Scientist: The target is a gamma-glutamylcyclotransferase family protein from Verrucomicrobiales.

Target sequence: MRLFVYGTLKRGLCNHGWMAGQQFIAEARTAPEYRMVDCGGYPGMFAVKLGGVSILGEIWEVDEAGRQKLDILEDVEGGEYALEPVQLMDDNDAAATDGVMEPVYTYIYKWTVVRMPDAGTDWRT

Starting minibinder: MGIFEPLEDEKVILDKVKFGDETFIPISFVEDNIYLYLNLKNAKKQAKKLGISEEEFKKIFDELMKLAEENGGTVELTAEEFLKIIKKAQ

Here is the predicted structure of the unmutated complex.
Amino acid sequence: MRLFVYGTLKRGLCNHGWMAGQQFIAEARTAPEYRMVDCGGYPGMFAVKLGGVSILGEIWEVDEAGRQKLDILEDVEGGEYALEPVQLMDDNDAAATDGVMEPVYTYIYKWTVVRMPDAGTDWRT
Amino acid sequence: MGIFEPLEDEKVILDKVKFGDETFIPISFVEDNIYLYLNLKNAKKQAKKLGISEEEFKKIFDELMKLAEENGGTVELTAEEFLKIIKKAQ
Repeated sequence: MRLFVYGTLKRGLCNHGWMAGQQFIAEARTAPEYRMVDCGGYPGMFAVKLGGVSILGEIWEVDEAGRQKLDILEDVEGGEYALEPVQLMDDNDAAATDGVMEPVYTYIYKWTVVRMPDAGTDWRT
Repeated sequence: MGIFEPLEDEKVILDKVKFGDETFIPISFVEDNIYLYLNLKNAKKQAKKLGISEEEFKKIFDELMKLAEENGGTVELTAEEFLKIIKKAQ
């Protein structure tokens, strides 16, 4: 599957080790339909109906075993994050979206974002 | 104003957020997980998406900003309270 990562899984960041054995495809950004908040040292991205921004991240090819490990990290069973299709910007690298009609997924934050600080467009820790 | 209409029993959260030199009003319709980020810099574009005039948008923005500032930046409303504020600004 194709996975968009925008947080601690990115290359050089603290949880990137969980991506071991998976294939980096390209840097990419979302359509301007999202916002990102600081959830206490890690980011949460979510869709907005108005006033969204384009979030910077990376597209990876992830196998089923890799996805199952990432679901544990993201606490999908507890409902903190959920895998959902992500809308990408049309001007992303052609290698990232070239000729592929399959959806790209991302971990959408599902808990409340009230009182969480805005994290801008590019998570760097 | 379809995207300004919370569910009847919904909790509505207003916030005030600065990013760069822009001030935003995040609005959360908590039960629906619907989020809106209002700002004056994009008033024409946002008003168009909301199906209202730019003048109506600016009045709504000002009323919501006053409320958030009066309550220390974050305020929780019922759907009914939120809609009263929207109607008053029109």

All structures and binding effects here are computed predictions, not experimental measurements.

What does Gln46Met do in the binder's first helix?

Colleague: Predicted binding is essentially unchanged, so the starting design remains the parent. Both side chains rest against target Leu50, suggesting that a more hydrophobic residue of similar length adds little.

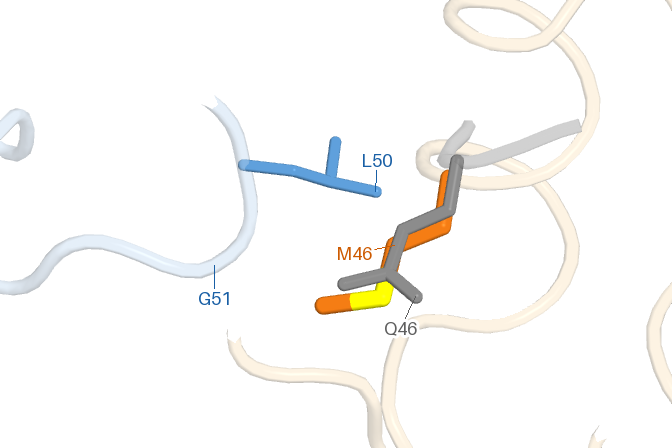
Gln46Met beside target Leu50 and Gly51, with the old side chain gray, the new one orange and target residues blue. Each close-up shows one of several predicted models, with close polar atoms joined by dashes; only those that persist from model to model count as bonds in the text.

Scientist: What about Pro26Arg, in the second strand?

Colleague: It is expected to enhance affinity and is carried forward. Proline has no stable target contact, whereas arginine lies against target Val113 and hydrogen-bonds to the backbone of Val113 and Met116. Its reach and hydrogen-bond donors probably suit these carbonyls. Binder Leu38 also gains contact with target Leu50.

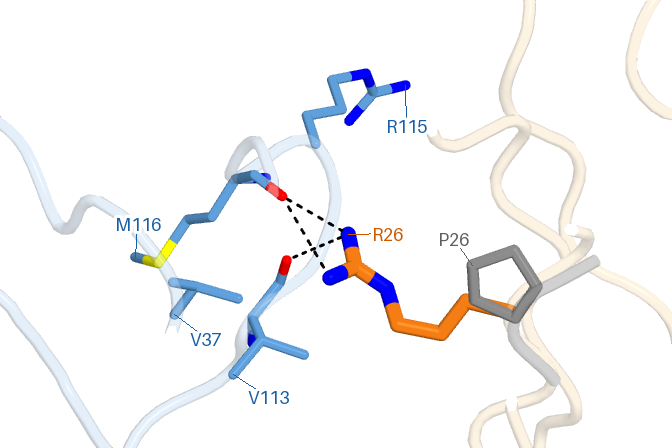
Pro26Arg with target Val37, Val113, Arg115 and Met116.

Scientist: And Thr74Glu, in the fourth strand?

Colleague: Predicted binding is reduced, so the parent stays. Glutamate keeps threonine's contact with target Arg115 and adds a salt bridge to it. That looks favorable, so the contacts don't explain the loss.

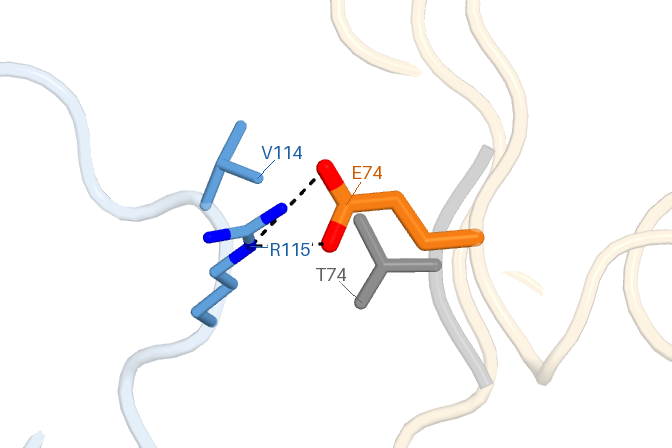
Thr74Glu beside target Val114 and Arg115.

Scientist: Back in the first helix, how does Gln46Trp fare?

Colleague: It is predicted to diminish binding and is dropped. Tryptophan still touches target Leu50 and reaches Gly51, while binder Ile3 also meets target Leu50. The bulky ring may fit this loop poorly despite the added contact.

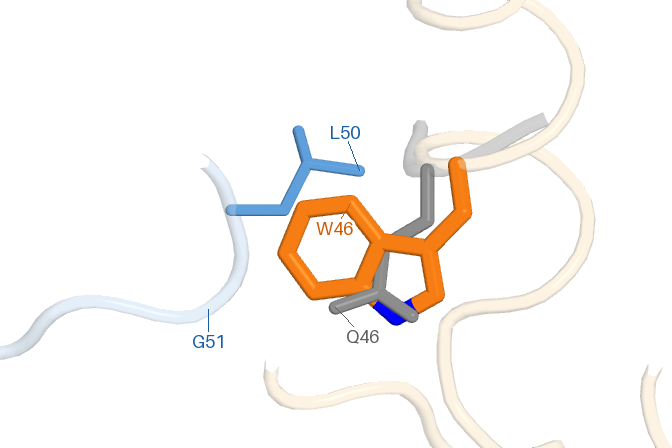
Gln46Trp beside target Leu50 and Gly51.

Scientist: What happens with Phe19Lys, in the first strand?

Colleague: Predicted binding is reduced, and phenylalanine stays. Both residues lie against target Asp118 and Gly120, and lysine forms no salt bridge with the aspartate. A flat ring probably covers this loop better than a flexible, charged chain.

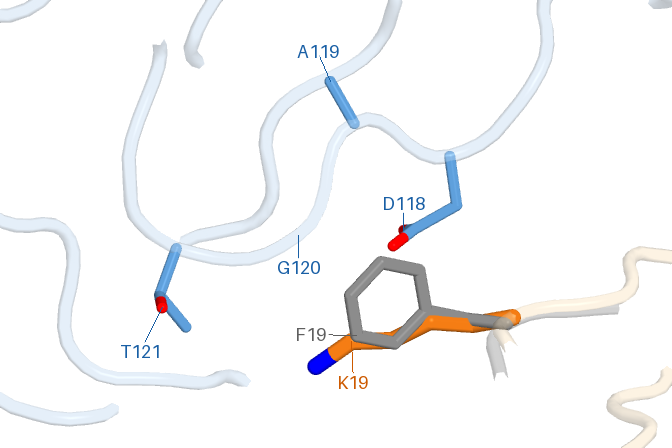
Phe19Lys with target Asp118, Ala119, Gly120 and Thr121.

Scientist: Suppose a trial combines Phe24Asn, in the second strand, with Thr74Glu?

Colleague: Predicted binding is improved, and both mutations enter the parent. Asparagine hydrogen-bonds to target Arg35, which phenylalanine only leaned against, and glutamate again forms a salt bridge with target Arg115. Binder Phe19 gains contact with target Val53 and Thr121. Since Thr74Glu alone is unfavorable, the gain probably depends on Asn24, whether by itself or through the pairing.

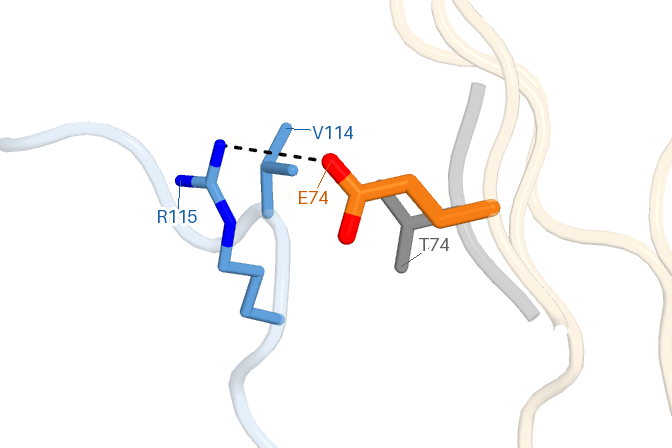
Thr74Glu with target Val114 and Arg115.

Scientist: What does Leu36Phe do in the third strand?

Colleague: It is expected to reduce affinity sharply, so leucine stays. Leucine sits against target Leu50, but the variant binds in a different orientation, with phenylalanine on target Val113, Val114 and Arg115. The larger ring may not fit the original arrangement.

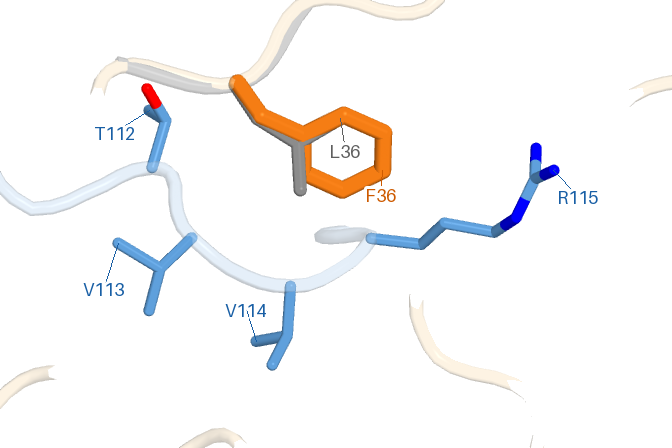
Leu36Phe near target Val113, Val114 and Arg115, with the old binder superimposed on the new pose.

Scientist: And next door, Tyr35Met?

Colleague: Predicted binding is greatly reduced, and the parent is kept. Methionine preserves tyrosine's contacts with target Phe46 and Val113, and the backbone hydrogen bond with target Lys49. The contacts alone don't explain the drop, though a rigid ring may fill this hydrophobic patch better.

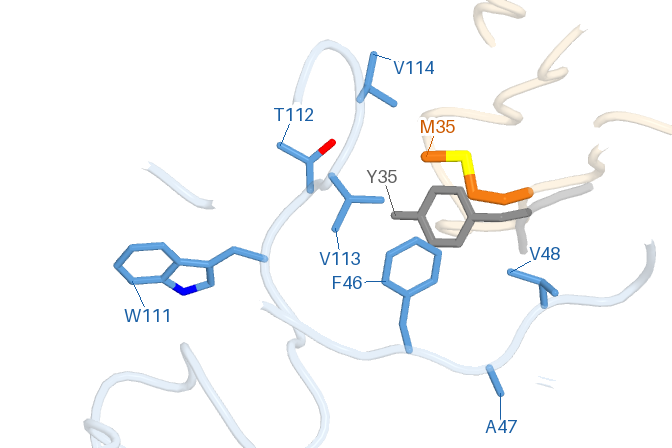
Tyr35Met among target residues including Phe46, Val48 and Val113.

Scientist: How about Phe19Trp with Tyr37Arg, in the first and third strands?

Colleague: The pair is predicted to diminish binding severely and is discarded. In the parent, Phe19 covers target Arg35, Val53, Gly120 and Thr121, while Tyr37 meets target Arg35, Phe46, Val48 and Gly51. The variant cannot be placed reliably. Crowding by tryptophan or repulsion between the new arginine and target Arg35 could contribute, but this trial cannot separate them.

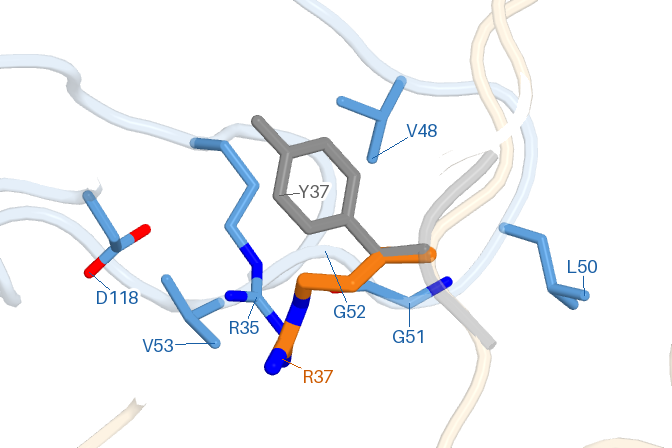
Tyr37Arg near target Arg35, Val48 and Gly51, with the variant superimposed on the parent's pose.

Scientist: What about Arg26Ile, in the second strand?

Colleague: Predicted binding is greatly reduced, so arginine stays. In this parent it hydrogen-bonds to the backbone of target Met116, which isoleucine's side chain cannot do. That loss is a plausible cause, though the variant's placement is uncertain.

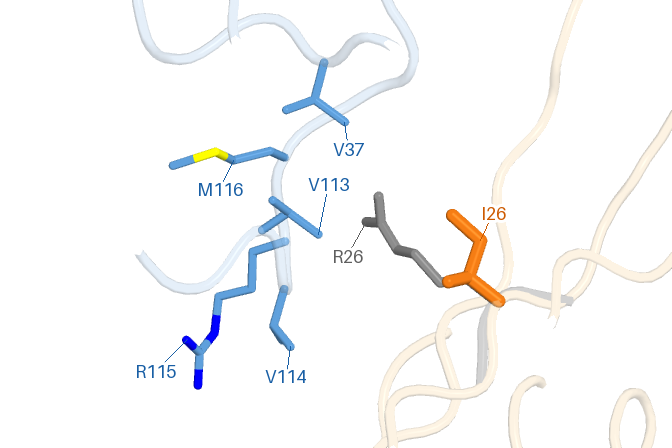
Arg26Ile near target Val113 and Met116, with the variant overlaid on the parent's pose.

Scientist: And Asp15Glu, in the first strand?

Colleague: This mutation is predicted to boost binding and joins the parent. Aspartate only grazes target Arg115, while glutamate hydrogen-bonds to that residue's backbone and rests on target Val114. With the charge unchanged, the extra methylene probably supplies the necessary reach.

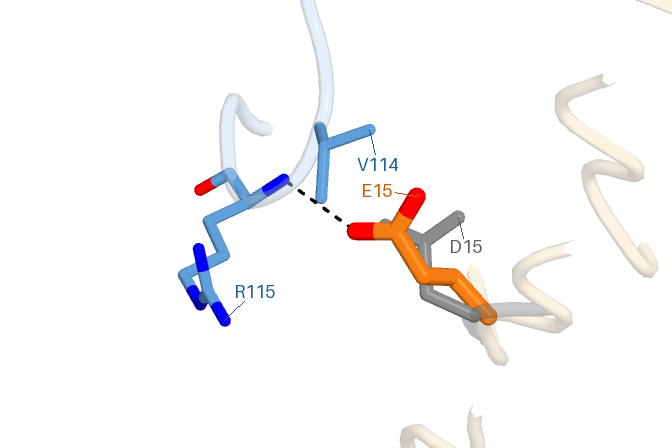
Asp15Glu beside target Val114 and Arg115.

Scientist: What follows from Arg26Met and Tyr37Phe together, in the second and third strands?

Colleague: They are expected to reduce affinity greatly, and neither is kept. The binder shifts, with Met26 touching target Val48 in place of arginine's bonds to the backbone of target Val113 and Met116. Phe37 still touches target Phe46, but its backbone pairs with target Val113 instead of Leu50. Binder Glu15, Phe19 and Tyr35 also lose interactions. Losing either polar group could cause the shift.

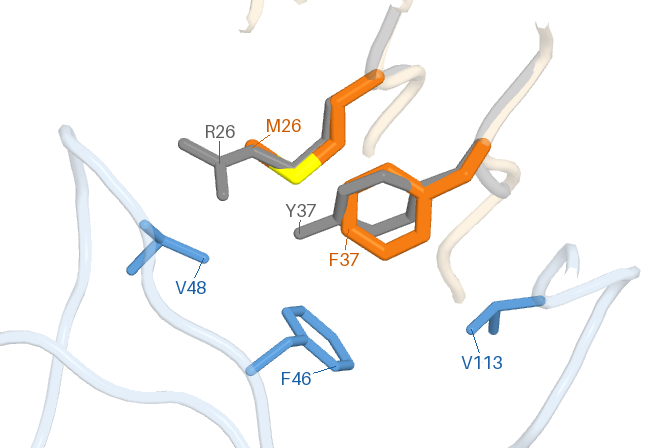
Tyr37Phe and Arg26Met near target Phe46, Val48 and Val113, with the old binder overlaid on the new pose.

Scientist: How do Ile34Gly, in the third strand, and Glu56Lys, in the second helix, fare together?

Colleague: Predicted binding is sharply reduced, so the parent stands. Ile34 touches target Lys49, whereas Glu56 has no lasting target contact, and the variant has no dependable placement. Glycine may loosen the strand, but an effect of the charge reversal cannot be excluded.

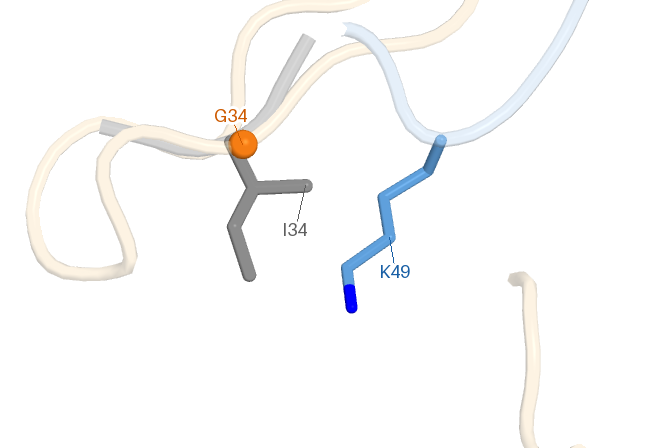
Ile34Gly beside target Lys49, with the variant superimposed on the parent's pose.

Scientist: What does Tyr37Met do by itself?

Colleague: It is predicted to diminish binding greatly, and tyrosine stays. No reliable complex emerges. Methionine probably cannot replace the ring's broad contact with target Arg35, Phe46, Val48 and Gly51, which may also steady the backbone bond to target Leu50.

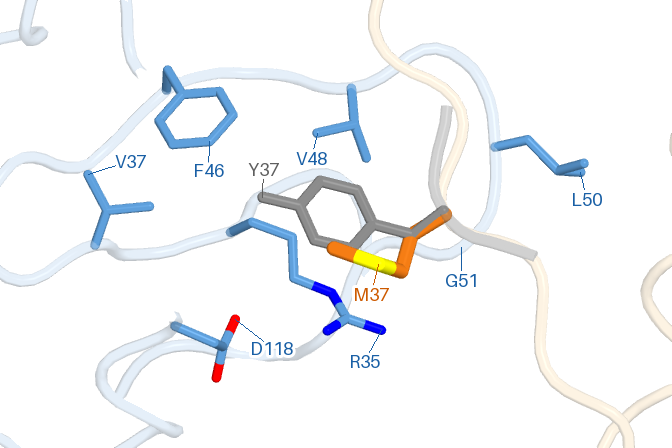
Tyr37Met near target Arg35, Phe46, Val48 and Leu50, with the variant overlaid on the parent's pose.

Scientist: And Asn39Tyr, in the loop after the third strand?

Colleague: Predicted binding is severely reduced, so it is dropped. Asparagine only brushes target Arg35, and the variant's position is unresolved. The contacts offer little explanation, though the loop may lack room for a ring.

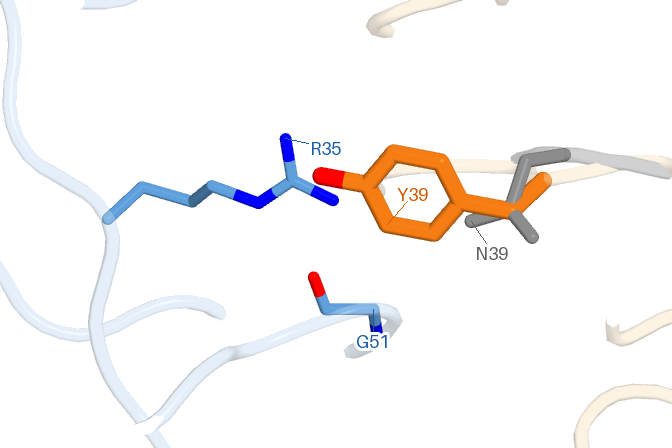
Asn39Tyr near target Arg35 and Gly51, with the variant superimposed on the parent's pose.

Scientist: What about Ile34Gln, in the third strand?

Colleague: Predicted binding is about unchanged, and the parent is retained. Glutamine lies against target Lys49 as isoleucine does, suggesting that this contact needn't be strictly hydrophobic.

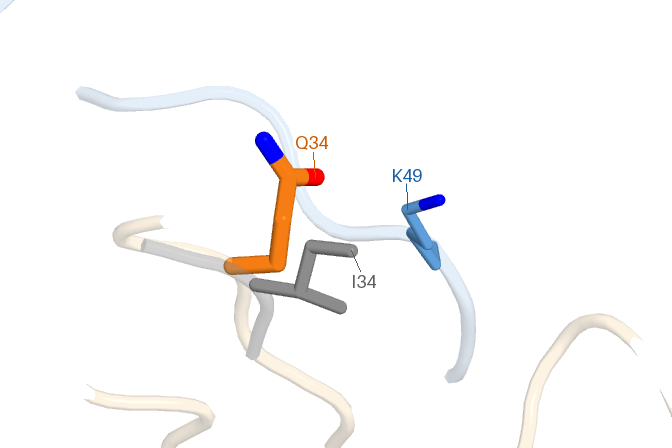
Ile34Gln beside target Lys49.

Scientist: Which design ranks best overall?

Colleague: The one carrying Asp15Glu, Phe24Asn, Pro26Arg and Thr74Glu. Its predicted binding is greatly improved over the start, and its interface is modelled with confidence.

Final sequence: MGIFEPLEDEKVILEKVKFGDETNIRISFVEDNIYLYLNLKNAKKQAKKLGISEEEFKKIFDELMKLAEENGGEVELTAEEFLKIIKKAQ

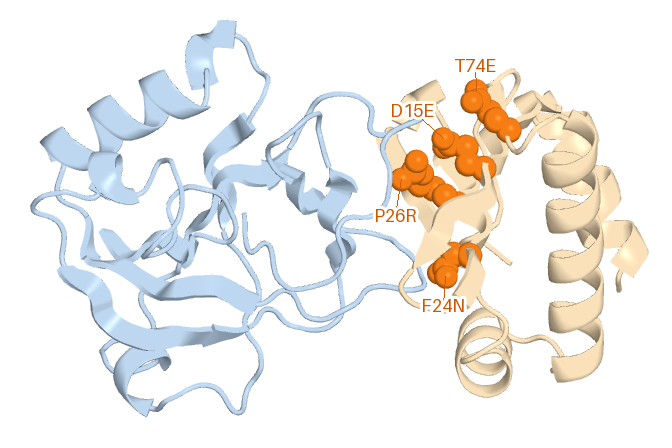
The final complex, with the target pale blue, the binder pale orange and side chains that differ from the start as orange spheres.

Scientist: So what does this target want from a binder?

Colleague: The predictions favor a third strand whose backbone pairs with target Lys49 and Leu50, with binder Tyr35 and Tyr37 against target Phe46. Binder Leu36 and Leu38 flank target Leu50, and binder Phe19 lays a ring over the target loop around Gly120.

Around this core, they favor polar side chains that reach their partners: Arg26 for the backbone of target Val113 and Met116, Glu15 for the backbone of target Arg115, and Asn24 for target Arg35. Binder Glu74 forms a salt bridge, but accompanies a gain only alongside Asn24.

Binder position 34 tolerates glutamine, and position 46 methionine. The predictions argue against large rings at binder positions 36, 39 and 46, lysine at 19, methionine for either interface tyrosine, and hydrophobic replacements for Arg26. An added contact alone does not ensure better predicted binding.